# Shaping a nanobody for an AraC family regulator

How does a binder grip a surface made of loops and short stretches of helix, where charged and polar groups lie among a few greasy side chains? Water already satisfies the polar groups, so whatever displaces it has to offer something comparable. That is the problem posed by our site on an AraC family transcriptional regulator from Flavobacterium.

Here is the target, possibly a single domain of the protein: MKLYLSYNFDKACRTILQEQLDKFNFKYTLEGPGIVHFADSMPMHDYKLLQEQLQHYGIEIVDNQKAIMVQKIKGAILAMLAEKDMPQIKISTYLAMQLNENYRTLSNVFNEVCHISIESFIIIQKIEKVKQLLVNESLSLTEISFLMNYSSVAHLSNQFKKITGFNPTVFQKVLQNKRALTNNIN

And here is our starting nanobody: QVQLQESGGGLVQAGGSLRLSCAASGSISSDDDMGWYRQAPGKQRELVAAIASIGRPGYANSVKGRFTISRDNAANTVYLQMNSLKPEDTAVYYCNVGDFYDLDDPSNYWGQGTQVTVSS

Structure prediction before any mutation:
């Protein structure tokens, strides 16, 4: 018997991170995806243990300024996409506001480190969110296009197909067929 | 070309409210965002709120839930309702219009600023 799985990577990674952090007596807060703020400085022994535990799950601590800036950019984008009422301003305006940096600087650092544009990263993340919403089956394609700030269902469909190779309707039917087979195989 | 005129600044007690206005004259591109930034002495400027010609506005985390930006397209005016003011909100507030790609670009349009002072 084969099981076909869909992941919520943000929730899974946050859960793992919290479980590993809770093994220590740290006072910490999660300031967004991939950002942990500790109230106190950490002894080197505890730092190395935490680093090893996180690395076991494929979580790496980022410690240079350009990589830290990229993590902040990615975090701001993921936070924007997670909002129920996503702002409808330019991405350059949004990121400049959230990170208090000129967008030109953010764009240059991101392209240097990631070798893709911020715009391409946003498209990839938007399509991943659309996939999650299609798996949920609670929203129509029209509702998803509105929620994700697409100009039309056609715009969403074209971008989805460009990234995944399927239009959203075909993708959803493939998922429904897989679920029907799983339910019948009990 | 665009000219911006800010008004509504002043002295207010902590917990109080102020409403800033920015009237724009001239042609504003429908693609340009309008917004408010602030600069306190010795600090970097901060973009606190922005709004497109239509749609939901955006806010910096430091003011989210306390500030509300709105736009009157017929009057070509943007407003900033500032509630629950704190001493750290003390700054010169500037209106801006543009794409915010490079805030240092001399082609961006800036107002003269209006002082907001919040006493403890």
């Amino acid at each position: 018997m084969k099981l076909y799985l869909s992941y919520n990577f943000d929730k899974a990674c946050r859960t793992i991170l919290q479980e590993q952090l809770d093994k220590f007596n740290f006072k910490y807060t999660l300031e967004g995806p991939g950002i942990v703020h500790f109230a106190d400085s950490m002894p080197m022994h505890d730092y190395k243990l935490l680093q090893e535990q996180l690395q076991h799950y494929g979580i790496e601590i980022v410690d240079n300024q350009k990589a830290i800036m990229v993590q902040k950019i990615k975090g701001a984008i993921l936070a924007m996409l997670a909002e129920k009422d996503m702002p409808q301003i330019k991405i350059s305006t949004y990121l400049a506001m959230q990170l208090n940096e000129n967008y030109r600087t953010l764009s240059n650092v991101f392209n240097e480190v990631c070798h893709i544009s911020i715009e391409s990263f946003i498209i990839i993340q938007k399509i991943e969110k659309v996939k999650q919403l299609l798996v949920n089956e609670s929203l129509s394609l029209t509702e998803i296009s509105f929620l994700m700030n697409y100009s039309s269902v056609a715009h969403l469909s074209n971008q989805f197909k460009k990234i995944t190779g399927f239009n959203p309707t075909v993708f959803q039917k493939v998922l429904q067929n897989k679920r029907a087979l799983t339910n019948n195989i009990n | 070309q665009v000219q911006l005129q800010e008004s509504g600044g002043g002295l207010v007690q902590a917990g109080g409210s102020l409403r800033l206005s920015c009237a724009a004259s001239g042609s504003i591109s429908s693609d340009d965002d309008m917004g408010w930034y602030r600069q306190a002495p010795g600090k970097q400027r901060e973009l606190v709120a922005a709004i497109a010609s239509i749609g939901r506005p955006g806010y910096a985390n430091s003011v989210k839930g306390r500030f509300t930006i709105s736009r009157d397209n017929a009057a070509n005016t943007v407003y900033l309702q500032m509630n629950s003011l704190k001493p750290e909100d003390t700054a010169v507030y500037y209106c801006n219009v543009g794409d915010f790609y490079d805030l240092d670009d001399p082609s961006n349009y800036w107002g003269q600023g209006t002082q907001v002072t919040v006493s403890s």

Nothing is measured in a lab: the structures are computed, and so is the verdict on each variant. Numbering runs sequentially along each chain, with no antibody scheme. A script chooses the edits, and we compare each variant with the running best, initially the starting nanobody.

## 1. I54G and Y101F

The binder's Ile54, in CDR2, only grazes the target's Gln88. Its Tyr101, in CDR3, rests against the target's Tyr103 and Arg104 and forms a backbone hydrogen bond with the latter.

The calculation is essentially indifferent, so we keep the starting design. Phe101 retains the backbone bond and the Tyr103 packing, though it no longer packs against Arg104. Gly54 still grazes Gln88. Apparently neither the isoleucine side chain nor the tyrosine hydroxyl matters much here.

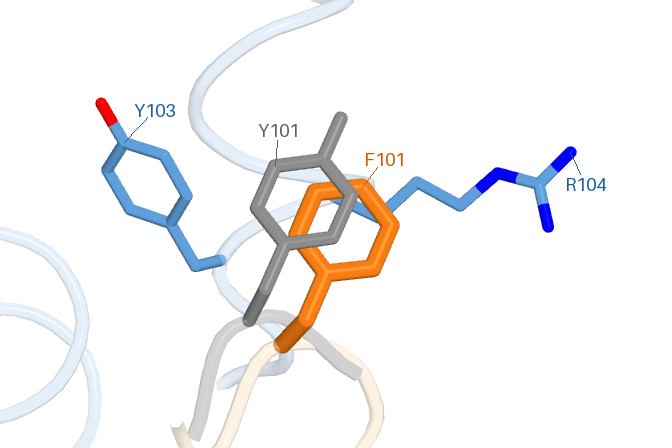
Y101F beside the target's Tyr103 and Arg104, with the old side chain gray, the new one orange and target residues blue. In every panel, a dashed line is a polar contact in that particular model; the discussion ignores those that don't recur across predictions.

## 2. D33E, Y59K and L103R

In CDR1, Asp33 lies against the target's Lys90 and hydrogen-bonds to its backbone and to Thr93. The binder's Tyr59, in CDR2, bonds through its backbone to the target's Gln98, and Leu103, in CDR3, leans on the target's Asn102.

The predicted effect is positive, and all three edits enter the running best. Glu33 keeps the old bonds and adds packing against Thr93, while Lys59 keeps its backbone bond. The binder's Arg103 backbone and Asp102 now hydrogen-bond to Asn102, although Tyr101 loses its backbone bond to the target's Arg104. Longer reach and better polar pairing may both help, but we cannot divide the credit.

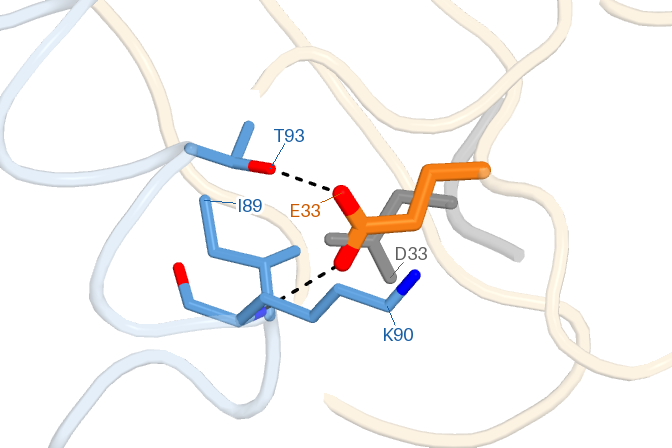
D33E with the target's Ile89, Lys90 and Thr93.

## 3. D31Q and P57F

The backbone of Asp31, in CDR1, hydrogen-bonds to the target's Lys90. Pro57, in CDR2, brushes the target's Pro87 and Ile89.

This pair is strongly disfavored by the calculation, and we drop it. The nanobody has no reliable placement, so there are no new contacts to read. Proline restricts the backbone, and replacing it may unsettle CDR2, but the edit at 31 could also be responsible.

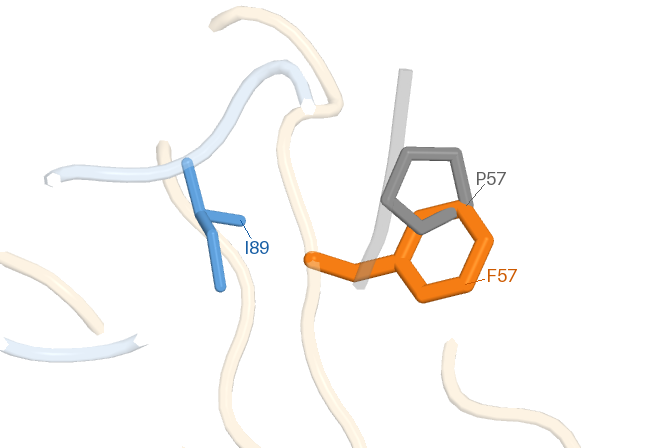
P57F near the target's Ile89.

## 4. D99E and Y101G

Both edits fall in CDR3. Asp99 forms a salt bridge with the target's Lys90. Tyr101 packs against the target's Tyr103 and Arg104, and now pairs backbone to backbone with Tyr103.

The change is expected to reduce affinity, and the running best stands. Glu99 preserves the salt bridge and Gly101 the backbone bond, but the packing at 101 disappears. New contacts, from the binder's Leu47 to the target's Ala96 and from Arg103 to Asn102, evidently do not compensate. Glycine may leave this spot too empty or too flexible, though the longer acid at 99 could contribute.

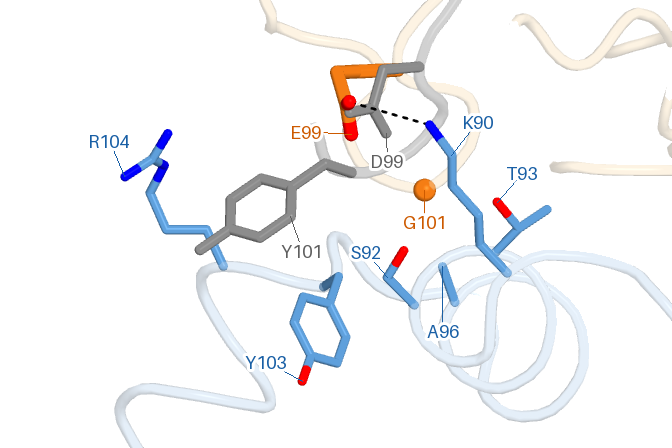
Y101G and D99E with the target's Lys90, Ser92, Thr93, Ala96, Tyr103 and Arg104.

## 5. P57R and R103Y

The binder's Pro57 lightly touches the target's Pro87 and Ile89, and its Arg103 makes a backbone hydrogen bond to the target's Asn102.

Together the edits are predicted to diminish binding sharply, and neither is kept. No dependable complex emerges. Both variants that remove Pro57 have ended this way, which fits a structural role for the proline, although each carries another edit.

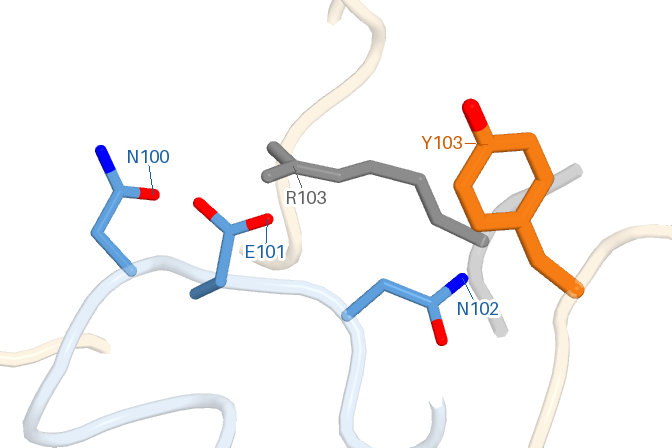
R103Y beside the target's Asn100, Glu101 and Asn102.

## 6. F100L and Y101D

In CDR3, Phe100 sits against the target's Thr93. Its neighbor Tyr101 packs on the target's Tyr103 and Arg104 and shares a backbone bond with Tyr103.

Removing both rings is computed to be favorable, giving us a new running best. Asp101 keeps the backbone bond and packing with Tyr103, and it now packs against and hydrogen-bonds to the target's Ser92. Leu100 only skims Thr93, while the binder's Ala50 settles against the target's Ile89. A short carboxylate is a natural partner for a serine hydroxyl, and it offers something glycine cannot. Still, the smaller residue at 100 may share the credit.

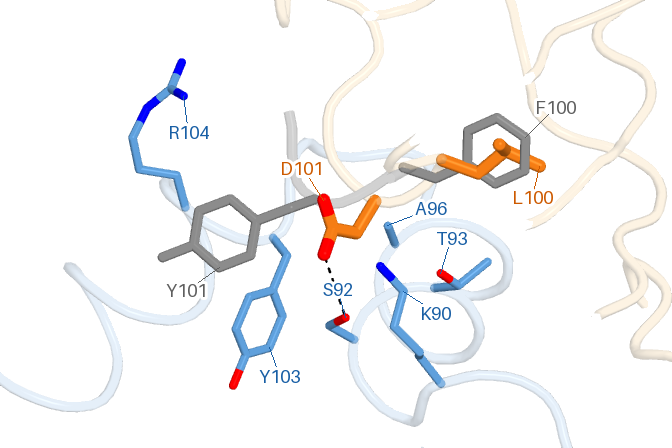
Y101D and F100L with the target's Lys90, Ser92, Thr93, Ala96, Tyr103 and Arg104.

## 7. R103G and P106D

The binder's Arg103 bonds through its backbone to the target's Asn102. Pro106, farther along CDR3, has no lasting contact with the target.

The predicted effect is negligible, and the running best is unchanged. Neither new residue holds a steady contact, and the binder's Asp102 and Asp104 also lose their bonds to Asn102. Meanwhile, Asn61 in the framework gains a backbone bond to the target's Gln98. That may offset the losses, or the bonds to Asn102 may simply be worth little.

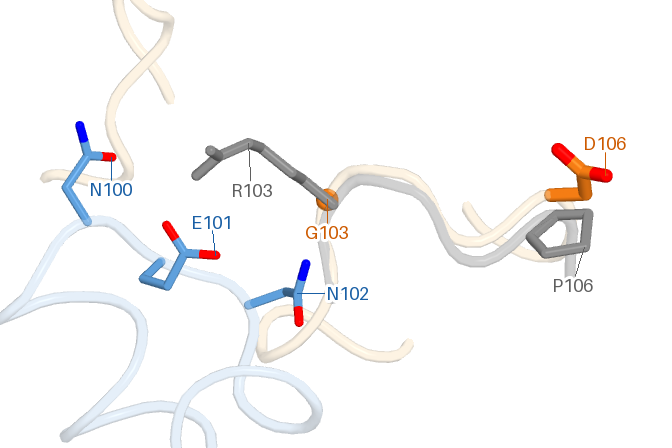
R103G and P106D, shown with the target's Asn100, Glu101 and Asn102.

## 8. E33Q and A52P

The binder's Glu33 packs against the target's Lys90 and Thr93, hydrogen-bonding to the lysine's backbone and to the threonine. Ala52, in CDR2, grazes the target's Gln88 and Ile89.

The calculation favors this variant, which becomes the running best. Gln33 keeps those bonds and now packs against Ile89 and Lys90, while Pro52 touches as lightly as alanine did. Elsewhere, the binder's Asp99 gains a backbone bond to Thr93, and Arg103 bonds to the backbone of the target's Asn100. Proline may stiffen CDR2 in a useful shape, and a neutral amide may be easier to bury than an acid. Both explanations are inferences.

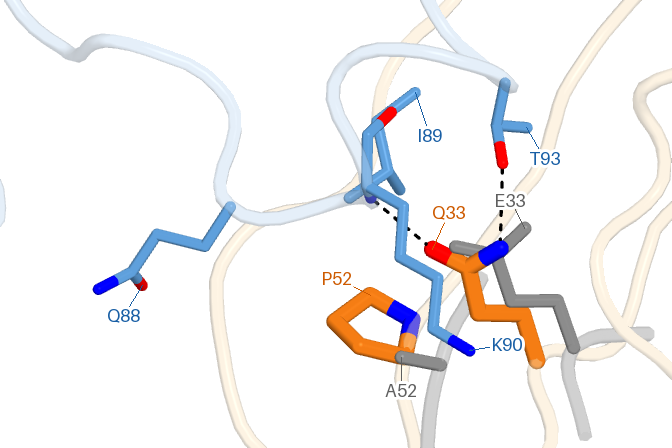
E33Q and A52P with the target's Gln88, Ile89, Lys90 and Thr93.

## 9. R56S, K59I and L100K

Arg56, in CDR2, lies along the target's Asp85 and Gln88. It hydrogen-bonds to Asn149 and the Met86 backbone, and its own backbone bonds to Gln88. The binder's Lys59 has a backbone bond to Gln98, and Leu100 skims Thr93 and Ala96.

The predicted effect is strongly negative, so we discard the trio. Ser56 holds on to Gln88 but loses Asp85, Met86 and Asn149. Ile59 keeps its bond and Lys100 packs against Thr93. The binder's Asn61 gains a backbone bond, but Gln33, Asp99 and Asp102 each give up a contact. Losing arginine's reach is a plausible cause, although it is not isolated.

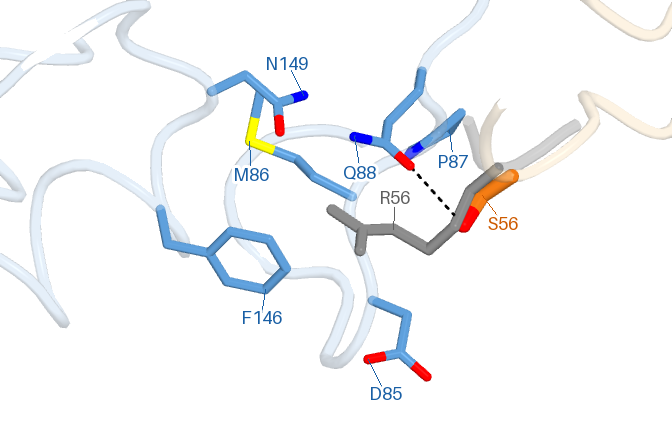
R56S with the target's Asp85, Met86, Pro87, Gln88, Phe146 and Asn149.

## 10. G55Q, D102E and R103A

Gly55, in CDR2, is just in touch with the target's Gln88. The binder's Asp102 packs against and bonds to the target's Asn102, while Arg103 bonds to both Asn100 and Asn102.

This combination is computed to be highly unfavorable and is set aside. The pose is too uncertain to explain why. Since glycine was tolerated at 103 earlier, suspicion leans toward the other edits: the CDR2 turn may need glycine, or glutamate may be too long at 102.

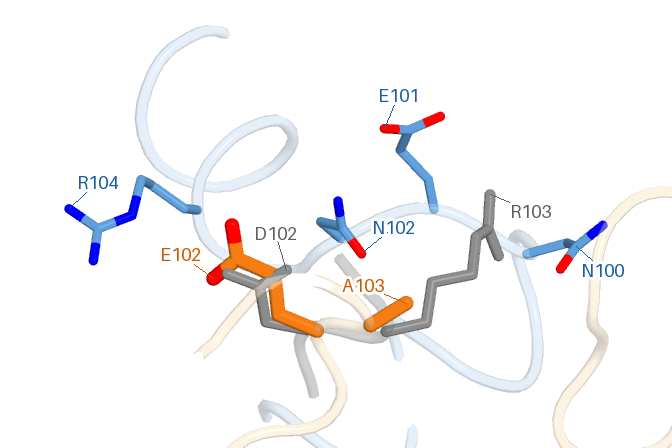
D102E and R103A, laid onto the earlier design's pose, with the target's Asn100, Glu101, Asn102 and Arg104.

## 11. D31S and Q33E

By now the binder's Asp31 makes only glancing contact with the target's Lys90. Gln33 packs against Ile89 and Lys90 and bonds to Thr93 and the Lys90 backbone.

Expected affinity stays about level, and we keep the running best. Ser31 has no steady contact. Glu33 preserves the glutamine's contacts and adds Thr93 packing, while the binder's Asp99 loses its backbone bond. So acid and amide both seem acceptable at 33. That hints that Pro52 mattered in variant 8, without proving it.

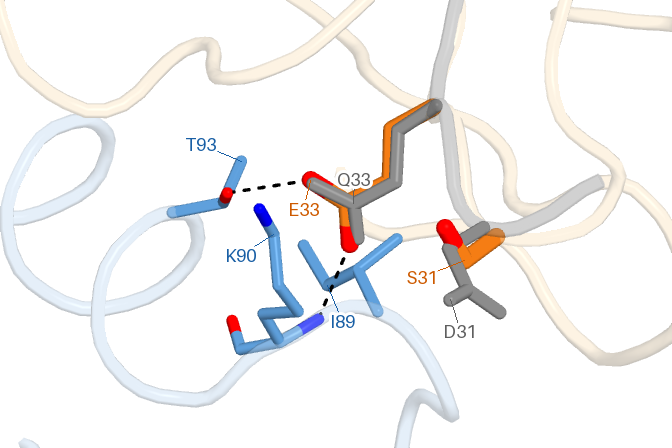
Q33E and D31S with the target's Ile89, Lys90 and Thr93.

## 12. P52R, G58K and L100Y

All three binder residues touch the target lightly: Pro52 at Gln88 and Ile89, Gly58 in CDR2 at Pro87, Ile89 and Met97, and Leu100 at Thr93 and Ala96.

The calculation comes down heavily against this variant, and we leave it behind. It yields no trustworthy pose. Light contact need not mean spare room, and long cationic side chains may crowd the target around Ile89. The earlier phenylalanine at 100 makes a ring there a less obvious culprit.

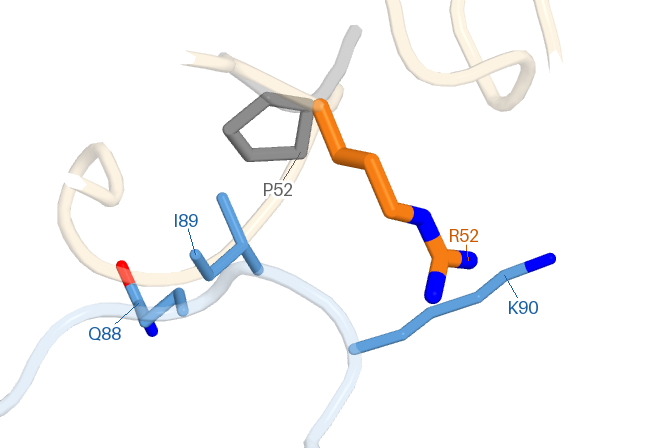
P52R, laid onto the earlier design's pose, with the target's Gln88, Ile89 and Lys90.

## 13. A50E and R103W

Ala50, in CDR2, rests against the target's Ile89. The binder's Arg103 hydrogen-bonds to the target's Asn100 and Asn102.

Affinity is expected to fall steeply, so the running best stays. Again the nanobody cannot be placed with confidence. Burying a carboxylate against isoleucine would be costly, and tryptophan may fit poorly at 103, where tyrosine also accompanied a large predicted loss. Either could account for the result.

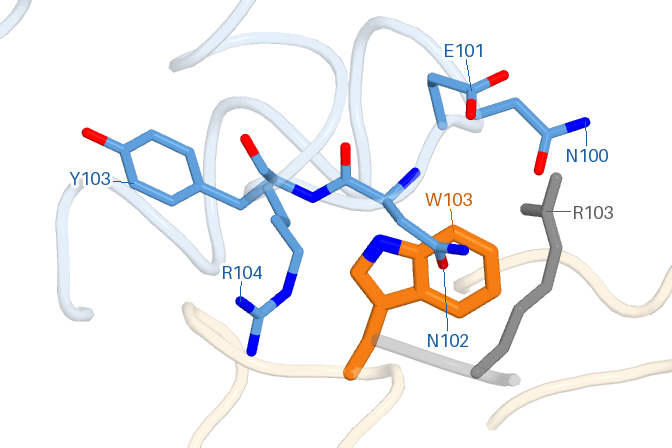
R103W, laid onto the earlier design's pose, with the target's Asn100, Glu101, Asn102, Tyr103 and Arg104.

## 14. A50G and R56F

The binder's Ala50 packs against the target's Ile89. Arg56 spans the target's Asp85 and Gln88, with hydrogen bonds to Met86, Gln88 and Asn149.

These edits are predicted to diminish binding greatly and are not carried forward. Gly50 merely brushes Ile89 and Met97. Phe56 keeps the packing and the Gln88 backbone bonds, and even reaches the target's Leu147, while the binder's Pro52 closes on Gln88. But like serine, phenylalanine loses the bonds to Met86 and Asn149. This suggests that bulk cannot replace arginine's hydrogen-bond donors, though losing the methyl at 50 may also hurt.

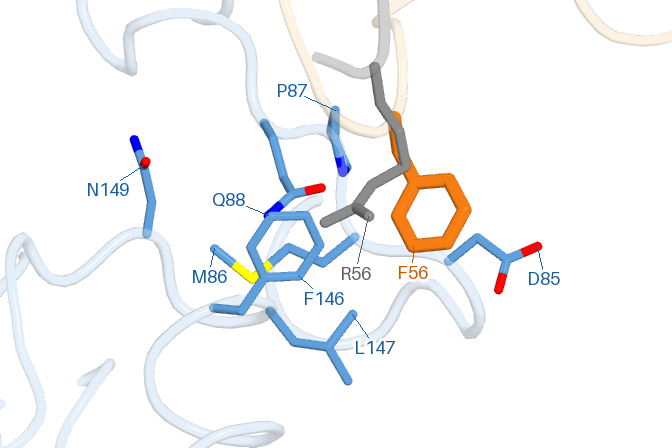
R56F with the target's Asp85, Met86, Pro87, Gln88, Phe146, Leu147 and Asn149.

## 15. D101Y and D104E

In CDR3, Asp101 packs against the target's Ser92 and Tyr103, bonding to the serine and to the tyrosine's backbone. Asp104 hydrogen-bonds to the target's Asn102.

The predicted effect is large and negative, and we keep neither edit. Tyr101 retains the packing and backbone bond but lacks the Ser92 hydrogen bond, and Glu104 only grazes Asn102. The binder's Leu100 gains packing on Thr93, while Arg103 loses its bond to the Asn100 backbone. Alongside variant 6, this supports aspartate at 101, though neither comparison changes it alone.

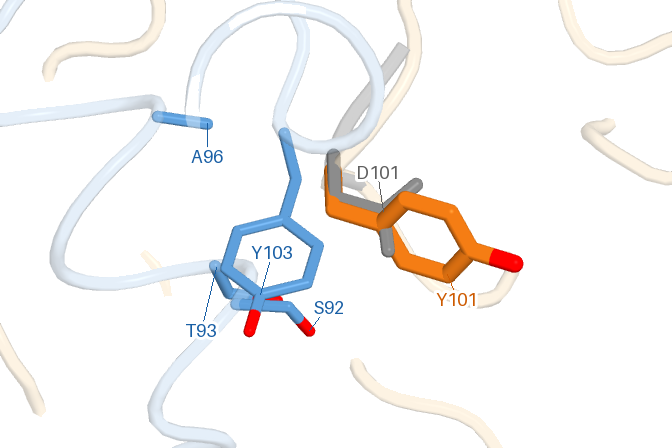
D101Y with the target's Ser92, Thr93, Ala96 and Tyr103.

## What this target wants

The overall best is variant 8, carrying D33Q, A52P, Y59K, F100L, Y101D and L103R. It has a confidently modelled interface and is predicted to bind far better than the start.

Its sequence is: QVQLQESGGGLVQAGGSLRLSCAASGSISSDDQMGWYRQAPGKQRELVAAIPSIGRPGKANSVKGRFTISRDNAANTVYLQMNSLKPEDTAVYYCNVGDLDDRDDPSNYWGQGTQVTVSS

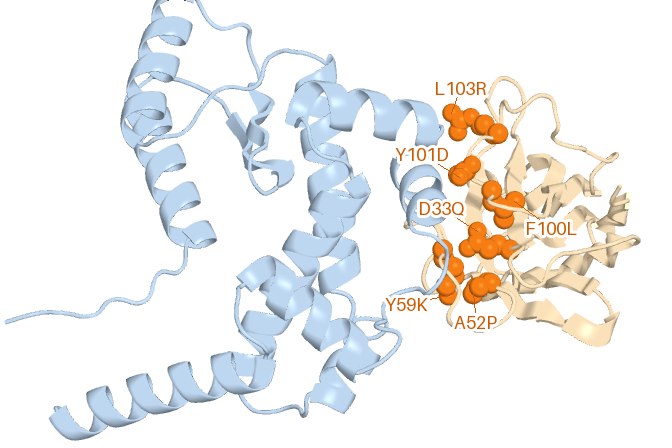
The whole final complex, with the target pale blue, the binder pale orange and side chains that differ from the start as orange spheres.

Because edits always came in groups, advice on single positions is inferred. The predictions favor a long hydrogen-bond donor, arginine, at binder position 56, reaching the target's Met86 backbone and Asn149. They favor glutamine or glutamate at 33, against Lys90 and Thr93, and a short acid at 101, paired with Ser92.

Around those positions, the preferred design keeps Asp99 for the salt bridge to Lys90, leucine at 100, and a small nonpolar Ala50 against Ile89. The binder's Asp102, Arg103 and Asp104 meet the target's Asn102, although that network looks partly expendable. Lys59 holds Gln98 through its backbone, and the framework helps, with Leu47 on the target's Met97, Asn61 on Gln98 and Lys64 on Glu83.

The predictions argue for keeping CDR2's prolines at 52 and 57 and its glycines at 55 and 58. They discourage replacing Arg56, putting a charge at 50 or an aromatic ring at 103, and using glycine or restoring tyrosine at 101. Overall, they favor well-placed polar groups on compact loops over added bulk.